# Fitting a minibinder to a Tim10-like protein

The surface covered by this binder is mostly helical, with one stretch of loop. It mixes leucine, methionine and phenylalanine side chains with polar glutamines, asparagines, serines and threonines, and it belongs to a Tim10-like domain-containing protein from Selaginella moellendorffii.

Target sequence: MEGMETLQRDLNDALTEAMGEVNEYVFFTLQRNFYKCAYRCFDEHTTVSRIEPCVQQCGAPPQRAQNIISNELSSFQALTLLFATPVQERIQRSVLVCRDKFDEQRDIAALTEDELARNAKDCVERAVKGHITGIPKLMARIKSQITVKED

Starting binder sequence: SRRLARLLERQARVQPRVAADVRRYRREVARSQNSGPDGGALQEAFEAVFDSTREAFEVILEILKELS

Here is the predicted structure of the unmutated complex.
């Protein structure tokens, strides 16, 4: 019980922090830098036909950040689906390791149903904790897009 | 057992919402790349995914508590 409450708190804190950082870097800083870059296109070119491709290229860093975010959000969705019915028979990709381990324990050792359920729950908790530690890595990837382009 | 039944019903409602929010975010990304920046709509879609994802994990953890 206490382990579950701590895990829930850590998850909420990590999601809240990551959302705040993405809002600041992607939806404020990268957007501001886009407009600065686009403004400079009008300093460098005097025709609309030359300005349009210049402005389009300014959008590459925010577009790359948006794609990275999209992939990570799909991982969150996949994880939530895999843990929806922990007593259920069918487990998707990232929980397949937990299911294989659970089935192996049943075959090899004469574990009780309570012990098997506890092991499956522990395995799910470790998988969720792994995703929590991946949230800061998302921000590192987004920041690398800014650093490479703006330095 | 009754609490577990309510949690399973809540899970059945929240999971489609996560999927829908992710699809909407992907559509907003494609729109912004084709039509130029619309930072407000994209940001709102992004925040919606995080809100529904947070609820989905909360329900999962509550179910695990009931099973222990």

The 68-residue minibinder has two helices joined by a loop. Its first helix follows the target from Gln63 to Ala84. Its second lies across the target's Met4 to Phe27 stretch and also reaches target Leu73, Phe76 and Thr80.

All structures and outcomes here are computed rather than measured, with each edit's effect inferred from a model of the complex. Every candidate is made from the best design so far, called the parent, and compared with it.

## Q15R + Q33K + F46K + L67I

With Q15R + Q33K + F46K + L67I, predicted binding is much weaker, and the model cannot place the binder reliably. In the parent, binder Phe46 nestles among target Met19, Val22, Phe27, Ile69 and Leu73, and binder Gln15 hydrogen-bonds to target Thr80. Putting a charged lysine in that greasy pocket is a plausible cause, although the four edits cannot be separated.

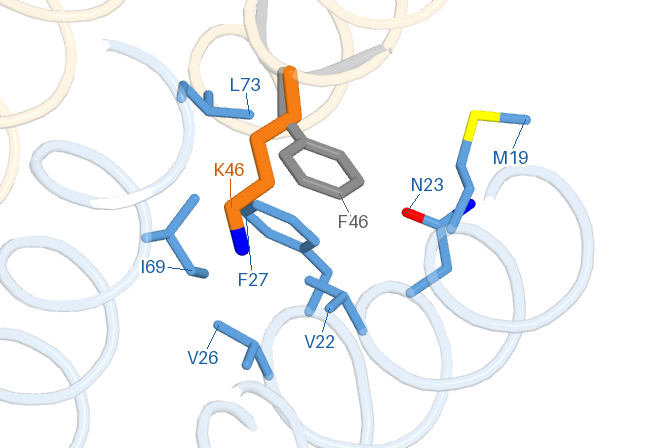
F46K laid onto the parent's pose near target Met19, Phe27 and Ile69, with the old side chain gray, the new one orange and target residues blue. Throughout, dashed lines are the polar contacts of just the one model drawn; some don't hold up in repeat predictions, and the text doesn't count them.

## P37M

P37M leaves predicted binding about the same. Pro37, in the binder's loop, rests against target Phe34. Methionine keeps that contact and extends to target Pro62, while binder Gln15 loses touch with target Leu81. The extra reach brings no clear benefit, and the starting design remains the parent.

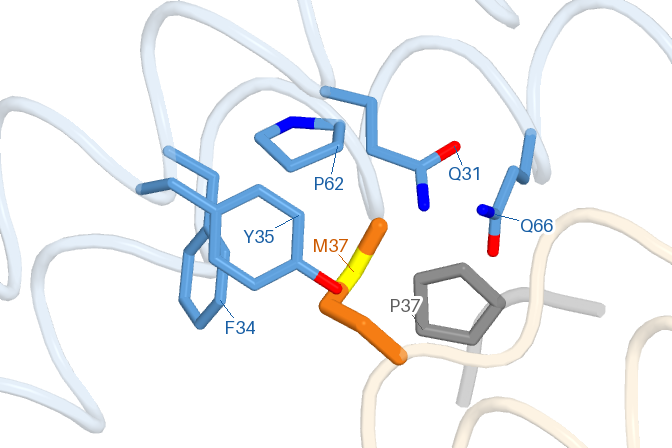
P37M beside target Phe34 and Pro62.

## F50S

The F50S candidate is a poorer predicted binder, with no dependable bound arrangement. Binder Phe50 normally spans target Leu15, Ala18, Met19, Leu73 and Phe76. A small, polar serine probably leaves this hydrophobic patch uncovered.

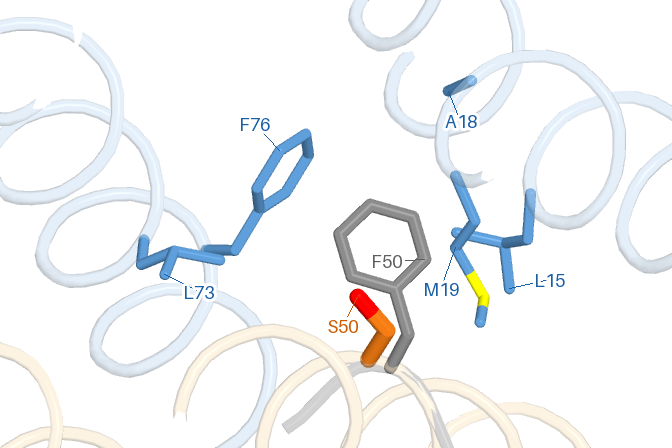
F50S among target Leu15, Ala18, Met19, Leu73 and Phe76.

## A19I + E47L + R54T + L64E

Together, A19I + E47L + R54T + L64E are expected to reduce affinity sharply, and the binder's placement becomes uncertain. The edits remove the side chains behind the hydrogen bonds from binder Glu47 to target Asn23 and from binder Arg54 to target Thr16. They also put a charge where binder Leu64 meets target Met4. Any of these changes could contribute.

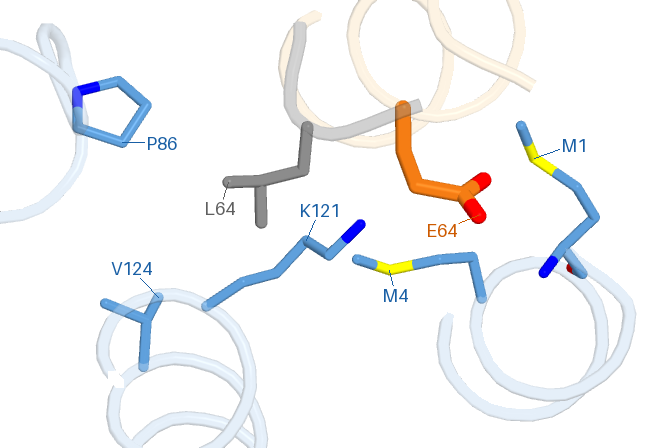
L64E laid onto the parent's pose near target Met4, Lys121 and Val124.

## Y25R + Q33M + F50Y + L61F

Y25R + Q33M + F50Y + L61F makes a far poorer predicted binder, for which the model finds no convincing complex. Binder Tyr25 had covered target Ile69, Ser70 and Leu73 while hydrogen-bonding to the backbone of target Gln66. Arginine may fit there badly, and tyrosine at binder position 50 adds a hydroxyl to a nonpolar site. Neither explanation is tested on its own.

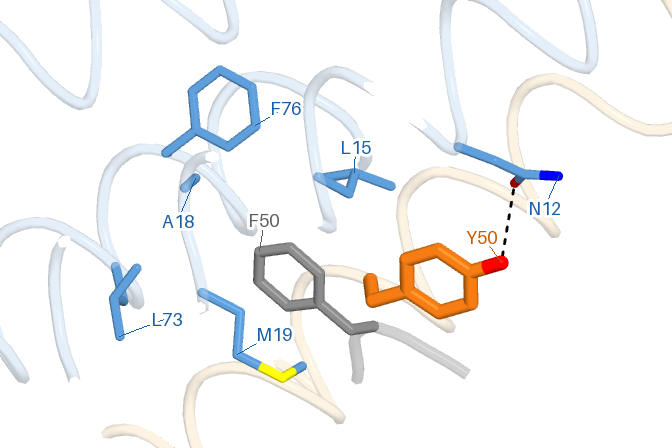
F50Y near target Leu15, Met19, Leu73 and Phe76.

## E58D

Predicted binding is stronger with E58D. Binder Glu58 only grazes target Gln8, whereas aspartate hydrogen-bonds to both Gln8 and Asn12 of the target. Binder Lys65 also gains a hydrogen bond to that glutamine. The charge is unchanged, so the likely advantage is geometric: a shorter side chain holds its carboxylate where the target's amides can meet it. This candidate becomes the parent.

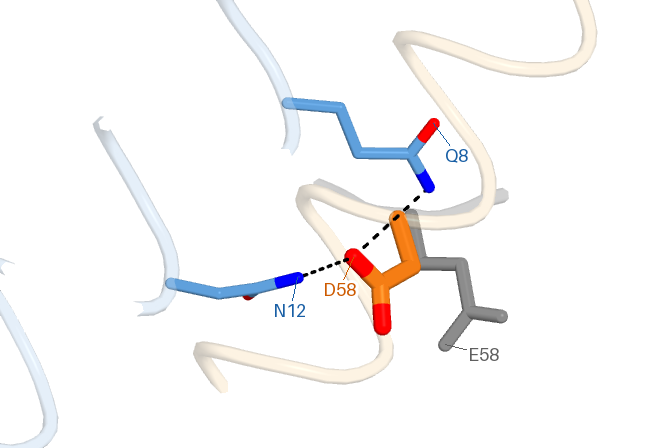
E58D beside target Gln8 and Asn12.

## Q43Y

Q43Y is expected to reduce affinity greatly and leaves the binding mode unresolved. In the current parent, binder Gln43 hydrogen-bonds to target Asn23 and leans against target Phe27. A rigid tyrosine ring probably cannot reproduce the fit of that flexible amide.

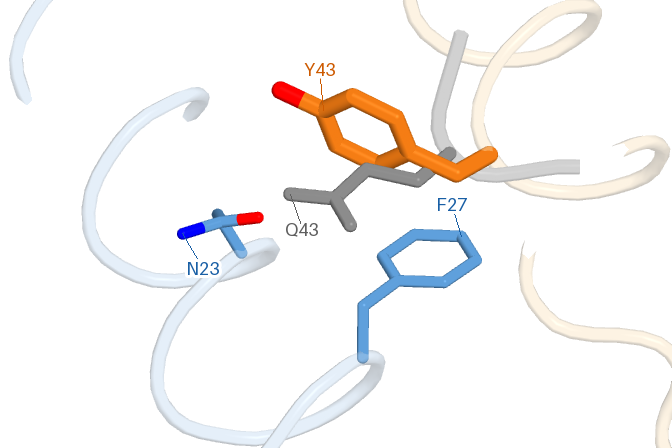
Q43Y beside target Asn23 and Phe27.

## Q15I + V18Q + F46L + F57S

The combination Q15I + V18Q + F46L + F57S gives weaker predicted binding. Binder Leu46 reaches only target Ile69 in the pocket that phenylalanine filled. Binder Ser57 keeps contact with target Leu11 but gives up Leu79 and Thr80. The hydrogen bond to that threonine passes from binder position 15 to the new Gln18, and binder Tyr25 loses its bond to the target backbone. Reduced hydrophobic coverage is a reasonable explanation, though no single edit can be blamed.

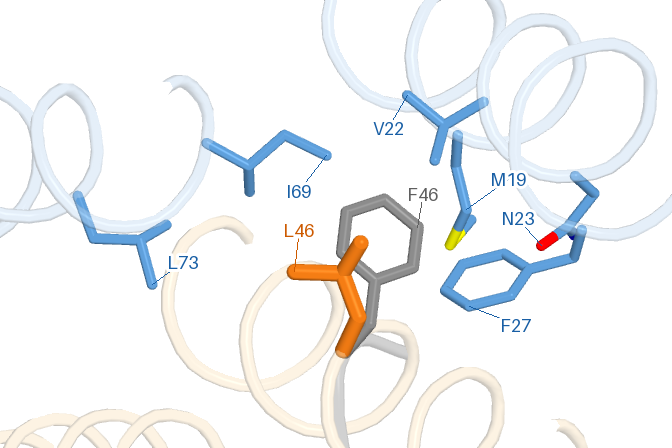
F46L near target Met19, Val22, Phe27, Ile69 and Leu73.

## F46W

With F46W alone, the candidate is a much poorer predicted binder and has no trustworthy docked position. Tryptophan is aromatic like binder Phe46, but its double ring may be too large for the space between target Met19, Phe27 and Ile69. Together with the lysine and leucine candidates, this suggests a pocket that is selective for shape as well as hydrophobicity.

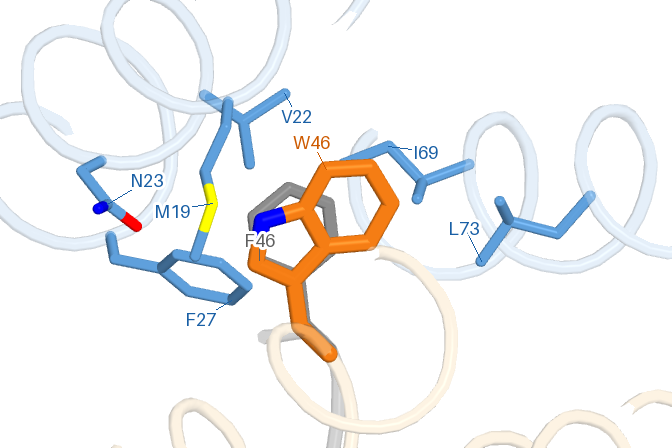
F46W among target Met19, Val22, Phe27, Ile69 and Leu73.

## L8V + Q11Y + Q15H + F50W

L8V + Q11Y + Q15H + F50W is expected to reduce affinity. There are new hydrogen bonds to the target backbone, from binder Tyr11 to Thr80 and from binder Trp50 to Leu15. However, binder Val8 no longer reaches target Val87, and binder His15 lacks glutamine's bond to target Thr80. Binder Tyr25 and Asp58 also lose their bonds to target Gln66 and Gln8, respectively. The larger rings may disturb the overall fit, but their individual effects are unknown.

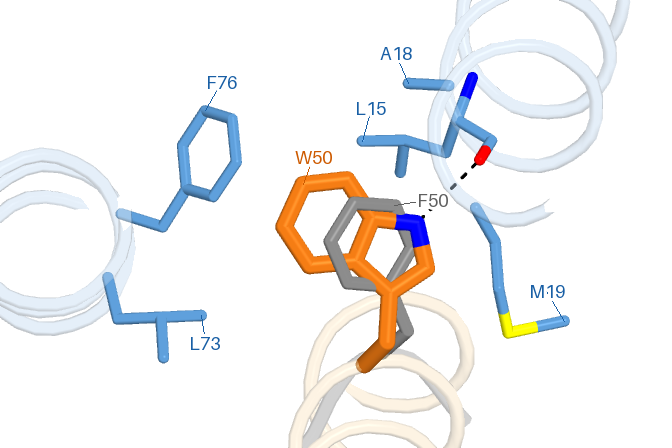
F50W among target Leu15, Met19, Leu73 and Phe76.

## D58Y

Predicted binding is weaker after D58Y. Tyrosine lies against target Gln8 without aspartate's hydrogen bonds to it and to target Asn12. Neighbors rearrange: binder Arg54 bonds to target Asn12, binder Lys65 trades target Gln8 for a salt bridge with Glu5, and binder Gln43 loses its bond to target Asn23. Comparing glutamate, aspartate and tyrosine suggests that position 58 benefits from a short hydrogen-bond acceptor.

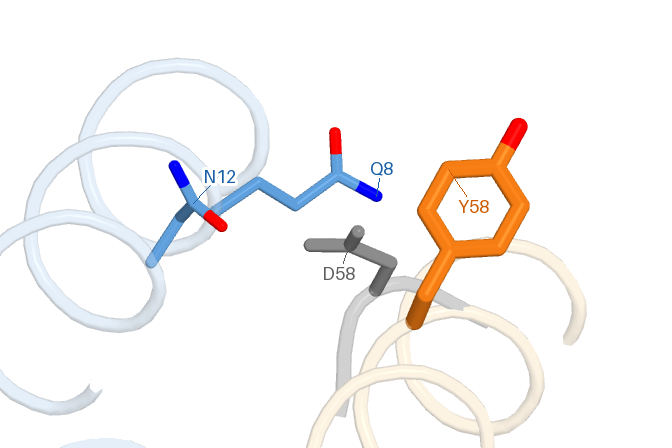
D58Y beside target Gln8 and Asn12.

## L61F

L61F on its own yields a better predicted binder. Binder Leu61 touches just target Gln8, while phenylalanine also reaches target Leu7 and Val128. The ring appears to fill spare hydrophobic space, outweighing a lost hydrogen bond between binder Ser32 and target Gln66. This edit was also part of an earlier, unfavorable combination, which shows how a group can mask a useful change. The new parent carries E58D + L61F.

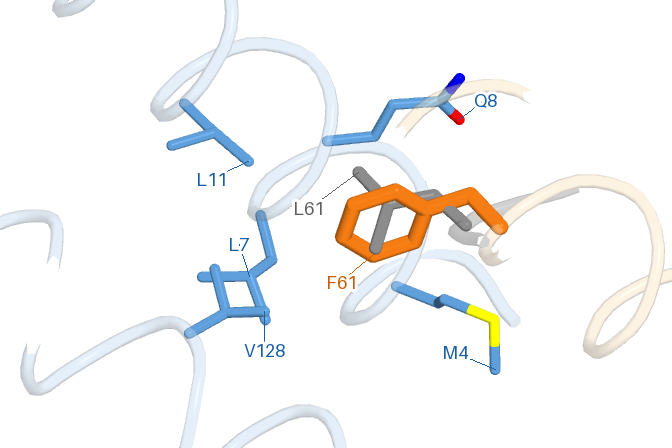
L61F near target Leu7, Gln8 and Val128.

## V22L + Q33E + F50M + E62D

The edits V22L + Q33E + F50M + E62D are expected to enhance affinity. Binder Leu22 adds target Leu73 and Ser74 to valine's contact with Gln77, and binder Glu33 gains a hydrogen bond to target Gln63. Binder Met50 retains target Leu15 and Met19 but drops Ala18 and Leu73, while binder Asp62 makes no persistent contact. Elsewhere, binder Gln11 now bonds to the backbone of target Thr80 and Leu82.

Leucine may compensate for the coverage lost at position 50, but the credit belongs to the group. All four edits pass into the parent.

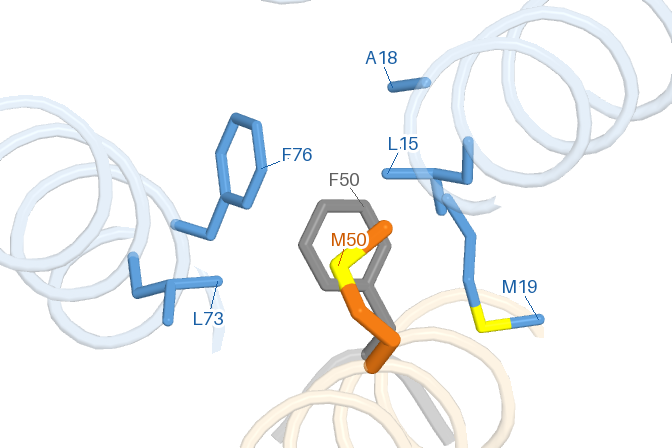
F50M near target Leu15, Ala18, Met19 and Leu73.

## Q43V

Q43V makes predicted binding far weaker. Valine still touches target Phe27 but cannot hydrogen-bond to target Asn23. The binder shifts, and its Gln11 and Tyr25 lose bonds to the backbone of target Leu82 and Gln66, respectively. Since both tyrosine and valine fare badly here, glutamine's length and amide group probably help hold the binder in register.

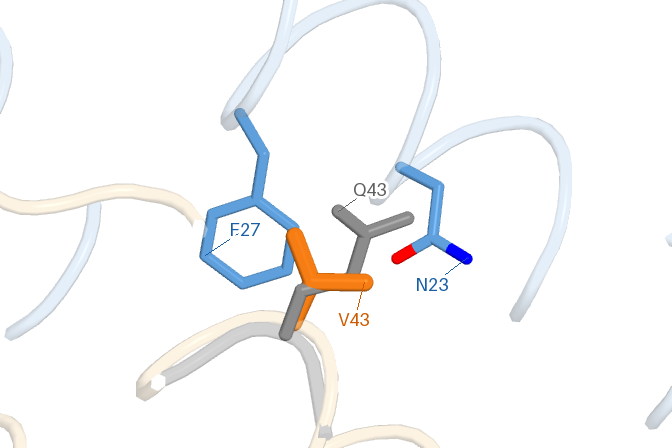
Q43V beside target Asn23 and Phe27.

## S68L

S68L makes no appreciable difference to predicted binding. The binder's terminal serine only brushes target Lys121, whereas leucine settles against target Met1, Ala117 and Lys121. Meanwhile, binder Gln11 loses its bonds to the target backbone and binder Gln15 gains one to target Thr80. These changes may offset each other, and the edit is not kept.

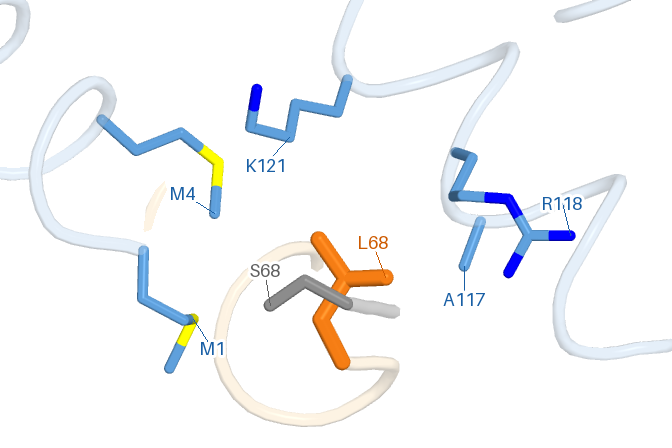
S68L near target Met1, Ala117 and Lys121.

## L4F + L22F + R54V + F61E

L4F + L22F + R54V + F61E produces a far poorer predicted binder that the model cannot position with confidence. Glutamate replaces the binder ring lying against target Met4, Leu7, Gln8 and Val128, and valine cannot make binder Arg54's hydrogen bonds to target Asn12 and Thr16. Phenylalanine might also crowd the site of binder Leu22. The share due to each edit is unknown.

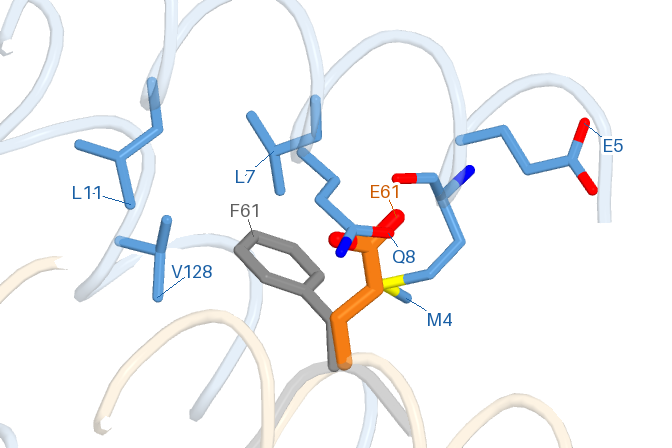
F61E laid onto the parent's pose near target Met4, Leu7, Gln8 and Val128.

## The resulting design

The best design carries V22L + Q33E + F50M + E58D + L61F + E62D. It is a much better predicted binder than the start, and its interface is modelled with confidence.

Final sequence: SRRLARLLERQARVQPRVAADLRRYRREVARSENSGPDGGALQEAFEAVMDSTREAFDVIFDILKELS

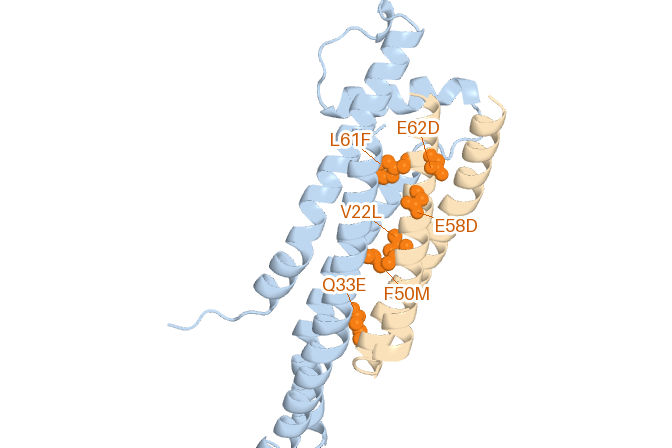
The final complex, with the target pale blue, the binder pale orange and side chains that differ from the start as orange spheres.

## What this target wants

The predictions favor well-fitted hydrophobic side chains along the binder's second helix. Position 46 suits phenylalanine, held among target Met19, Val22, Phe27 and Ile69. Position 50 accepts phenylalanine or, alongside other edits, methionine over target Leu15 and Met19. Phenylalanine is preferred to leucine at position 61, near target Leu7 and Val128. Binder Phe57 and Leu64 extend this nonpolar strip, though neither is tested alone.

Among polar contacts, the clearest predicted preferences are binder Gln43 for target Asn23 and binder Asp58 for target Gln8 and Asn12. The modelled interface also uses binder Glu47 and Arg54 as hydrogen-bond partners. On the first helix, binder Leu22 and Tyr25 cover target Leu73, with Gln11 and Glu33 bonding at either end, although their individual contributions are less certain.

The predictions argue against tryptophan at binder position 46, serine at 50, tyrosine or valine at 43, and tyrosine at 58. Charges within the hydrophobic strip also look risky, on evidence from combined edits only. Extra contacts at positions 37 and 68 offer little expected gain.